# Editing an antibody Fv against alcohol dehydrogenase

The target is alcohol dehydrogenase, or a portion of it: MLGRLCSKVACAREAVTTLTYDYGDQMAVVGPLGAGNDPHAHDLCAIHTGRLSVPKGWVVVRHETLRA

The starting heavy and light chains, each numbered sequentially, are: VH: EVQLVQSGRGLVRPGGSLRLSCAASGFDFRVASMSWVRQGPGMGLEWVSTIIGLVDLEYYVDSVKGRFTISRDNSKDTLFLHMTSLRAEDTAVYYCAKPLVIKGGPGGFDSWGQGTLVTVSS VL: DIVMTQSPSTLSASVGDRVTITCRASQSISSYLAWYQQKPGKAPKLLMYKASNLHTGVPSRFSGSGSGTEFTLTISSLQTDDFATYYCQKEDPKSPTFGPGTKVEIK

All structures and binding outcomes here are computed, not measured.

Design 1. Carrying heavy Gly104 to Ser and heavy Pro106 to Thr, the binder is predicted to bind better than the starting reference. Thr106 keeps the proline's contact with target Tyr23, while position 104 shifts from grazing target His40 to grazing target Tyr21. Heavy Lys103 gains a backbone-to-backbone hydrogen bond with target Tyr23, which may explain the improvement. Both edits enter the reference.

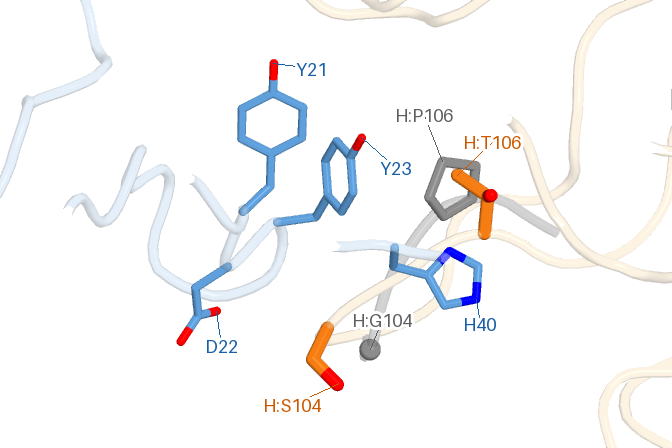
Heavy Pro106 to Thr and Gly104 to Ser near target Tyr21, Asp22, Tyr23 and His40, with old side chains gray, new ones orange and target residues blue. In every panel, a dashed line is a polar contact in that particular model; a bond that most other predictions lack is treated as absent in the text.

Design 2. With heavy Arg30 to Glu, Ser33 to Asn, Val101 to Asn and Ser104 to Thr in place, the target is predicted to be engaged far worse than by the reference. Arg30 had rested against target Pro55, and Val101 against target Tyr23. The variant cannot be placed reliably, so the cause is unresolved. The reference stays.

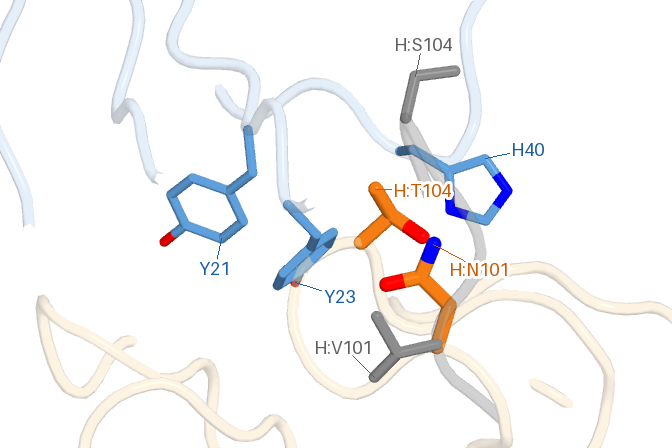
Heavy Ser104 to Thr and Val101 to Asn, overlaid on the earlier pose, near target Tyr21, Tyr23 and His40.

Design 3. If heavy Val31 to Phe and light Tyr32 to His are made, binding is predicted to be poorer. The valine had touched target Trp58, and the tyrosine lay against target Pro39 and His40. Crowding by phenylalanine or a smaller surface from histidine could be responsible, but the new pose is uncertain. Neither edit is kept.

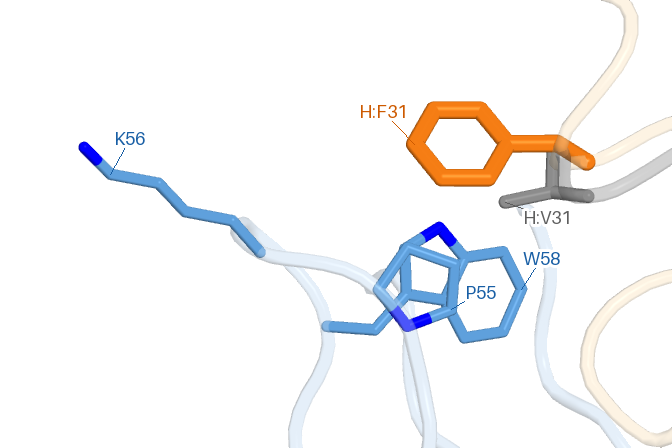
Heavy Val31 to Phe near target Pro55, Lys56 and Trp58.

Design 4. Versus the reference, the design with heavy Leu57 to Thr and Lys103 to Phe is predicted to bind far worse. Leu57 had nestled among target Ser7, Lys8, His42 and Leu44, a space the shorter threonine may fill poorly, and Lys103 had the backbone bond to target Tyr23. No dependable pose emerges, and both edits are dropped.

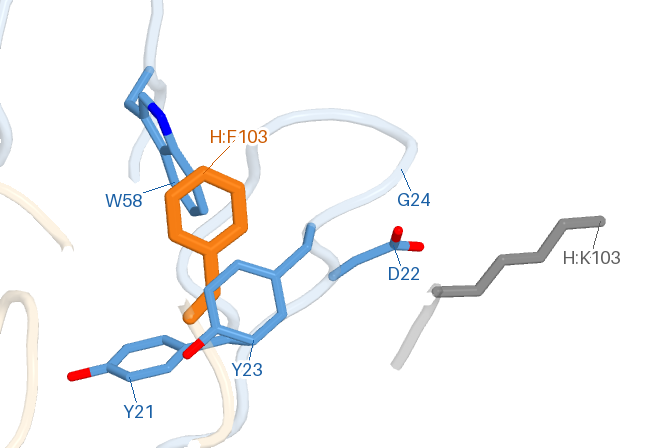
Heavy Lys103 to Phe, overlaid on the earlier pose, near target Tyr21, Asp22, Tyr23 and Gly24.

Design 5. Evaluating heavy Gly53 to Pro suggests better predicted binding. Position 53 keeps its backbone hydrogen bond to target Tyr21, and heavy Asp56 gains one to target Lys8, although heavy Leu54 leaves target Trp58. Proline restricts the backbone, so it may hold CDR-H2 in a shape that suits the target. This becomes the reference.

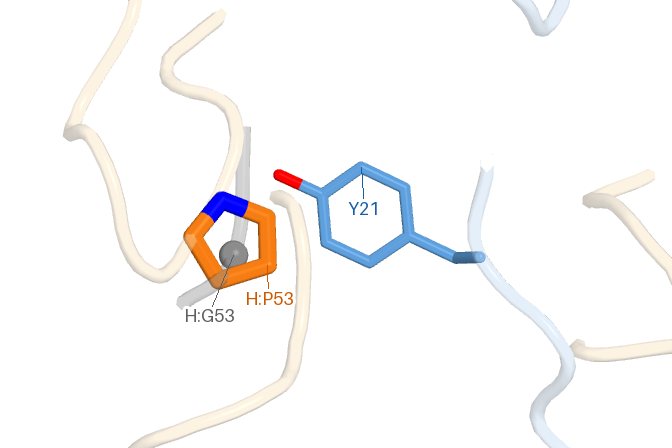
Heavy Gly53 to Pro beside target Tyr21.

Design 6. Carrying heavy Tyr59 to Leu and light Asp92 to Phe, the binder is expected to bind far worse than the reference. Tyr59 had both leaned on and hydrogen-bonded to target His42, whereas leucine, with no ring or hydroxyl, makes no lasting contact. Phe92 touches target Pro39 as aspartate did, while heavy Ile52 and Pro53 lose their contacts with target Tyr21. The missing tyrosine is the likelier cause, though it is not tested alone. The reference holds.

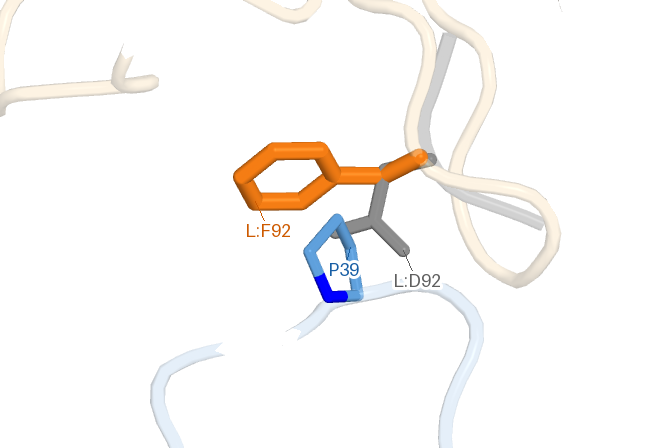
Light Asp92 to Phe beside target Pro39.

Design 7. With light Pro93 to Phe in place, modelled engagement of the target is far worse. Proline had sat against target Pro39 and His40. Phenylalanine keeps His40, reaches target His42 and forms a backbone bond with Pro39. However, light Lys94 loses target His42, heavy Leu57 loses target Leu44, and heavy Thr106 loses target Tyr23. The large ring seems to gain its contacts at the expense of others, and Pro93 stays.

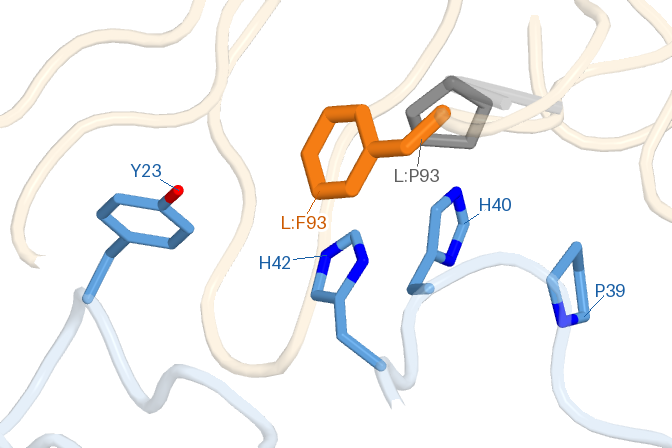
Light Pro93 to Phe near target Tyr23, Pro39, His40 and His42.

Design 8. If heavy Lys103 to Gly is made, predicted binding is far poorer. Lysine had bonded to target Tyr23 through its backbone, which glycine could in principle also do, yet the variant finds no trustworthy pose. The side chain may help CDR-H3 hold the shape that presents this backbone. Lys103 is retained.

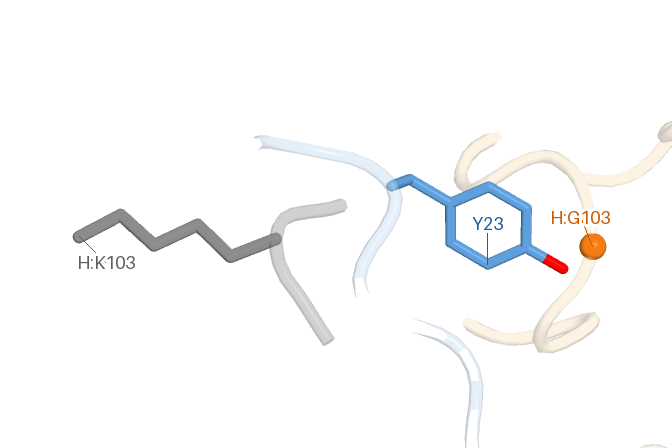
Heavy Lys103 to Gly, overlaid on the earlier pose, beside target Tyr23.

Design 9. Versus the reference, a design combining heavy Leu57 to Tyr, Lys103 to Phe and Gly105 to Leu with light Tyr32 to Phe is computed to bind far worse. It again replaces the leucine beside target His42 and the lysine bonded to target Tyr23, while Gly105 had only skimmed the target. The pose is too uncertain to apportion blame, and nothing carries forward.

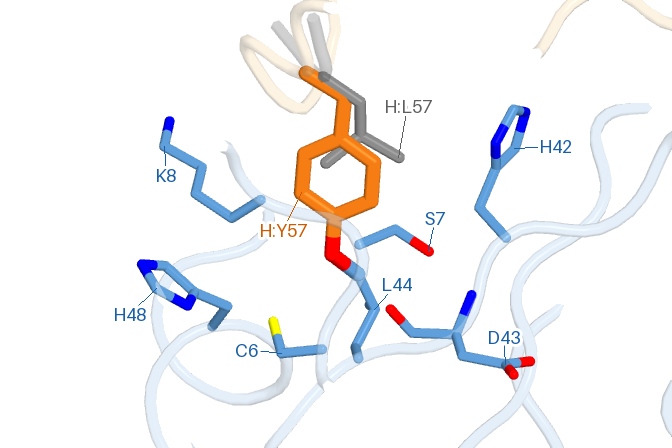
Heavy Leu57 to Tyr near target Ser7, Lys8, His42 and Leu44.

Design 10. Evaluating heavy Arg30 to Ile with Thr106 to Ser suggests poorer predicted binding. Ile30 preserves the contact with target Pro55. Ser106, lacking threonine's methyl group, leaves target Tyr23 and only brushes target His40, and heavy Asp56 loses its backbone bond to target Lys8. Either loss could matter, and the reference is unchanged.

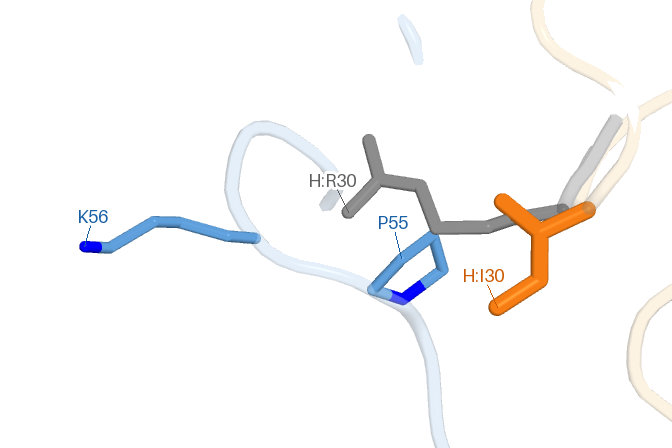
Heavy Arg30 to Ile near target Pro55 and Lys56.

Design 11. Carrying heavy Arg30 to Ile, Val31 to Tyr and Ser104 to Val plus light Lys94 to Trp, the binder is predicted to bind far worse than the reference. Bulky rings replace a valine beside target Pro55 and Trp58 and a lysine that hydrogen-bonded to the backbone of target Asp38 and Ala41. They may fit badly, but there is no reliable pose to show it. All are discarded.

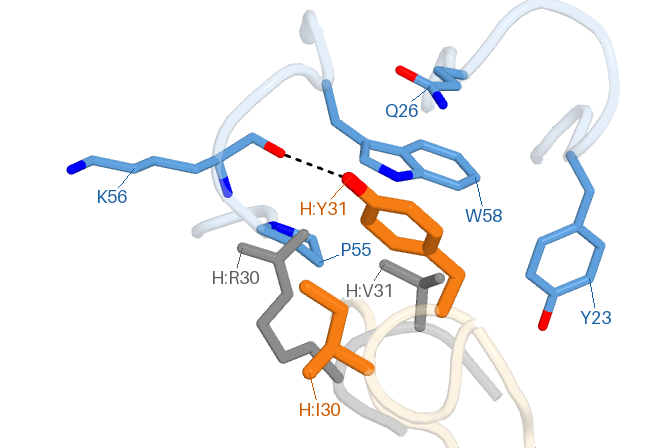
Heavy Val31 to Tyr and Arg30 to Ile near target Tyr23, Pro55, Lys56 and Trp58.

Design 12. With light Lys94 to Val in place, the target is expected to be engaged worse than by the reference. Short, nonpolar valine cannot replace lysine's hydrogen bonds to target Asp38 and Ala41, and it only grazes target Pro39 and His42. Heavy Tyr59 also stops resting against target His42. A new backbone bond from heavy Thr106 to target His40 apparently fails to compensate, so Lys94 stays.

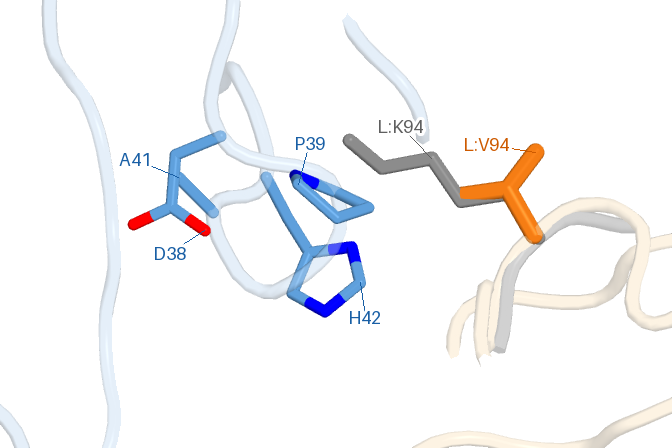
Light Lys94 to Val near target Asp38, Pro39, Ala41 and His42.

Design 13. If heavy Val101 to Gln is made, binding is predicted to be comparable. Glutamine lies against target Tyr23 as valine did, so a polar side chain seems acceptable here. Heavy Val31 gains a backbone bond to that tyrosine while heavy Thr106 loses touch with it, perhaps an even trade. The edit is not adopted.

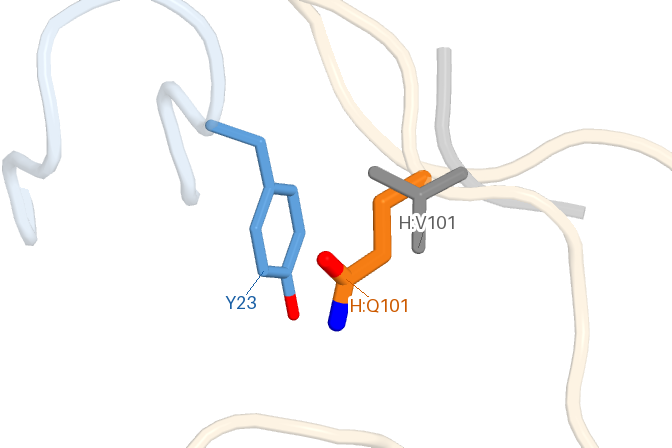
Heavy Val101 to Gln beside target Tyr23.

Design 14. Versus the reference, heavy Gly105 to Asn binds about equally well in the prediction. Where glycine made only glancing contacts, asparagine touches and hydrogen-bonds to target His40, and heavy Thr106 adds a backbone bond there. Light Lys94 loses its bond to target Asp38, which may offset these gains. The reference stands.

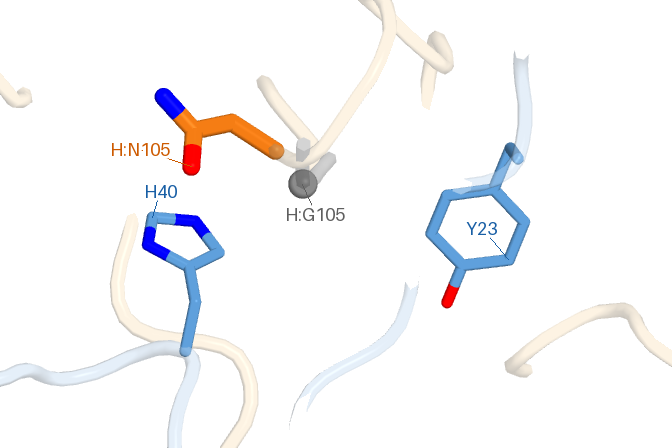
Heavy Gly105 to Asn near target Tyr23 and His40.

Design 15. Evaluating heavy Arg30 to Phe with Leu57 to Asn suggests far poorer predicted binding. Arg30 had touched target Pro55, and polar asparagine may be a poor substitute for leucine between target Lys8, His42 and Leu44. The variant's placement is unreliable, so this remains an inference. Both edits are set aside.

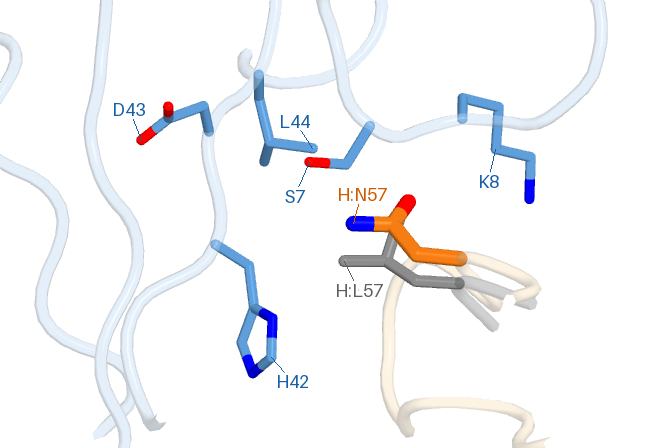
Heavy Leu57 to Asn near target Ser7, Lys8, His42 and Leu44.

Design 16. Carrying heavy Val31 to Ile, Met34 to Leu, Val101 to Gln and Gly105 to Leu, the binder is predicted to bind far better than the reference. Ile31 keeps target Pro55 and trades target Trp58 for side-chain contact and a backbone bond with target Tyr23, which Gln101 also touches. Leu34 has no steady contact, and Leu105 just brushes target His40. Heavy Leu54 gains target Tyr23 and Trp58, and heavy Val55 gains target Tyr21, though heavy Arg30, Ile52 and Pro53 each give up a contact. Closer packing around the target's aromatic rings may explain the gain, but no single edit can be credited. This becomes the reference.

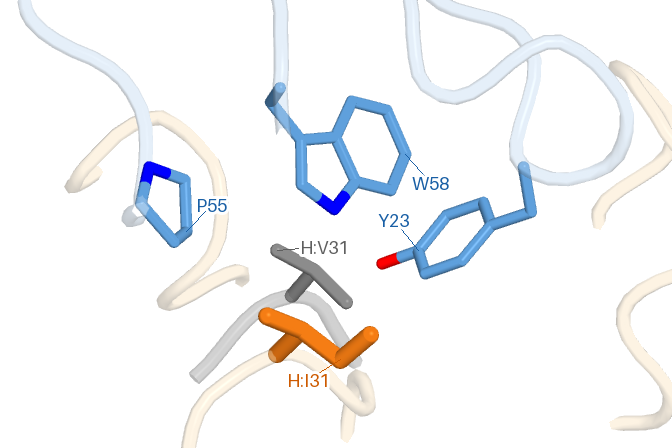
Heavy Val31 to Ile near target Tyr23, Pro55 and Trp58.

Design 17. With heavy Ile31 to Val, Leu54 to Ile, Ser104 to Arg and Thr106 to Glu in place, modelled engagement is about as good as the reference's. Val31 keeps the backbone bond to target Tyr23 but not the side-chain contact, while Ile54 and Arg104 preserve their predecessors' contacts. Glu106 swaps a backbone bond to target His40 for hydrogen bonds to target Tyr21 and Tyr23. These polar gains may merely repay the cost of burying a charge. The reference stays.

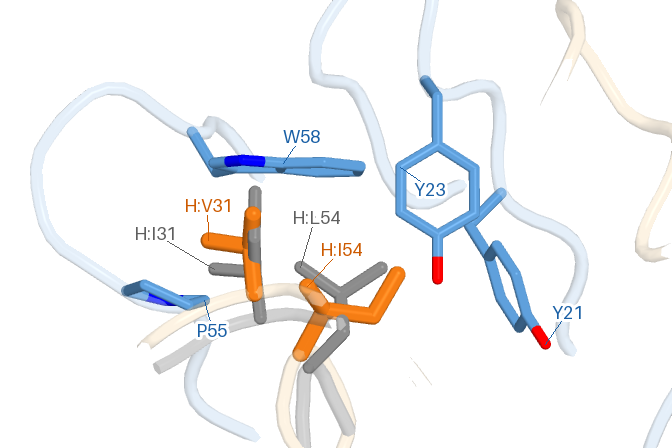
Heavy Leu54 to Ile and Ile31 to Val near target Tyr21, Tyr23, Pro55 and Trp58.

The best overall is design 16, which also carries the edits of designs 1 and 5 and is predicted, with a confident pose, to bind far better than the start: VH: EVQLVQSGRGLVRPGGSLRLSCAASGFDFRIASLSWVRQGPGMGLEWVSTIIPLVDLEYYVDSVKGRFTISRDNSKDTLFLHMTSLRAEDTAVYYCAKPLQIKSLTGGFDSWGQGTLVTVSS VL: DIVMTQSPSTLSASVGDRVTITCRASQSISSYLAWYQQKPGKAPKLLMYKASNLHTGVPSRFSGSGSGTEFTLTISSLQTDDFATYYCQKEDPKSPTFGPGTKVEIK

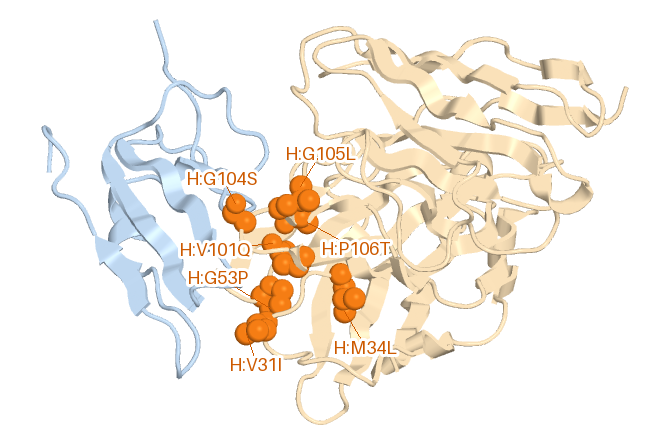
The final complex, with the target pale blue, the binder pale orange and side chains that differ from the start as orange spheres.

The predictions favor medium-sized aliphatic side chains at heavy 31, 52, 54 and 55, covering the target patch of Tyr21, Tyr23, Pro55 and Trp58, with proline at heavy 53. Heavy Lys103 appears important for a backbone bond to target Tyr23, while heavy 101, 104, 105 and 106 each accept more than one kind of side chain.

Around target Ser7, Lys8 and His42, they favor heavy Asp56 for a salt bridge to the lysine, Leu57 for nonpolar bulk and Tyr59 for its ring and hydroxyl. The target loop from Asp38 to Ala41 is served by light Tyr32, compact Pro93, and Lys94, a long donor that reaches its backbone.

On the evidence of single edits, the predictions argue against glycine at heavy 103, phenylalanine at light 93 and valine at light 94. Replacing heavy Leu57 or Tyr59, or putting a ring at heavy 31, also looks unfavorable, though these were only tried alongside other edits.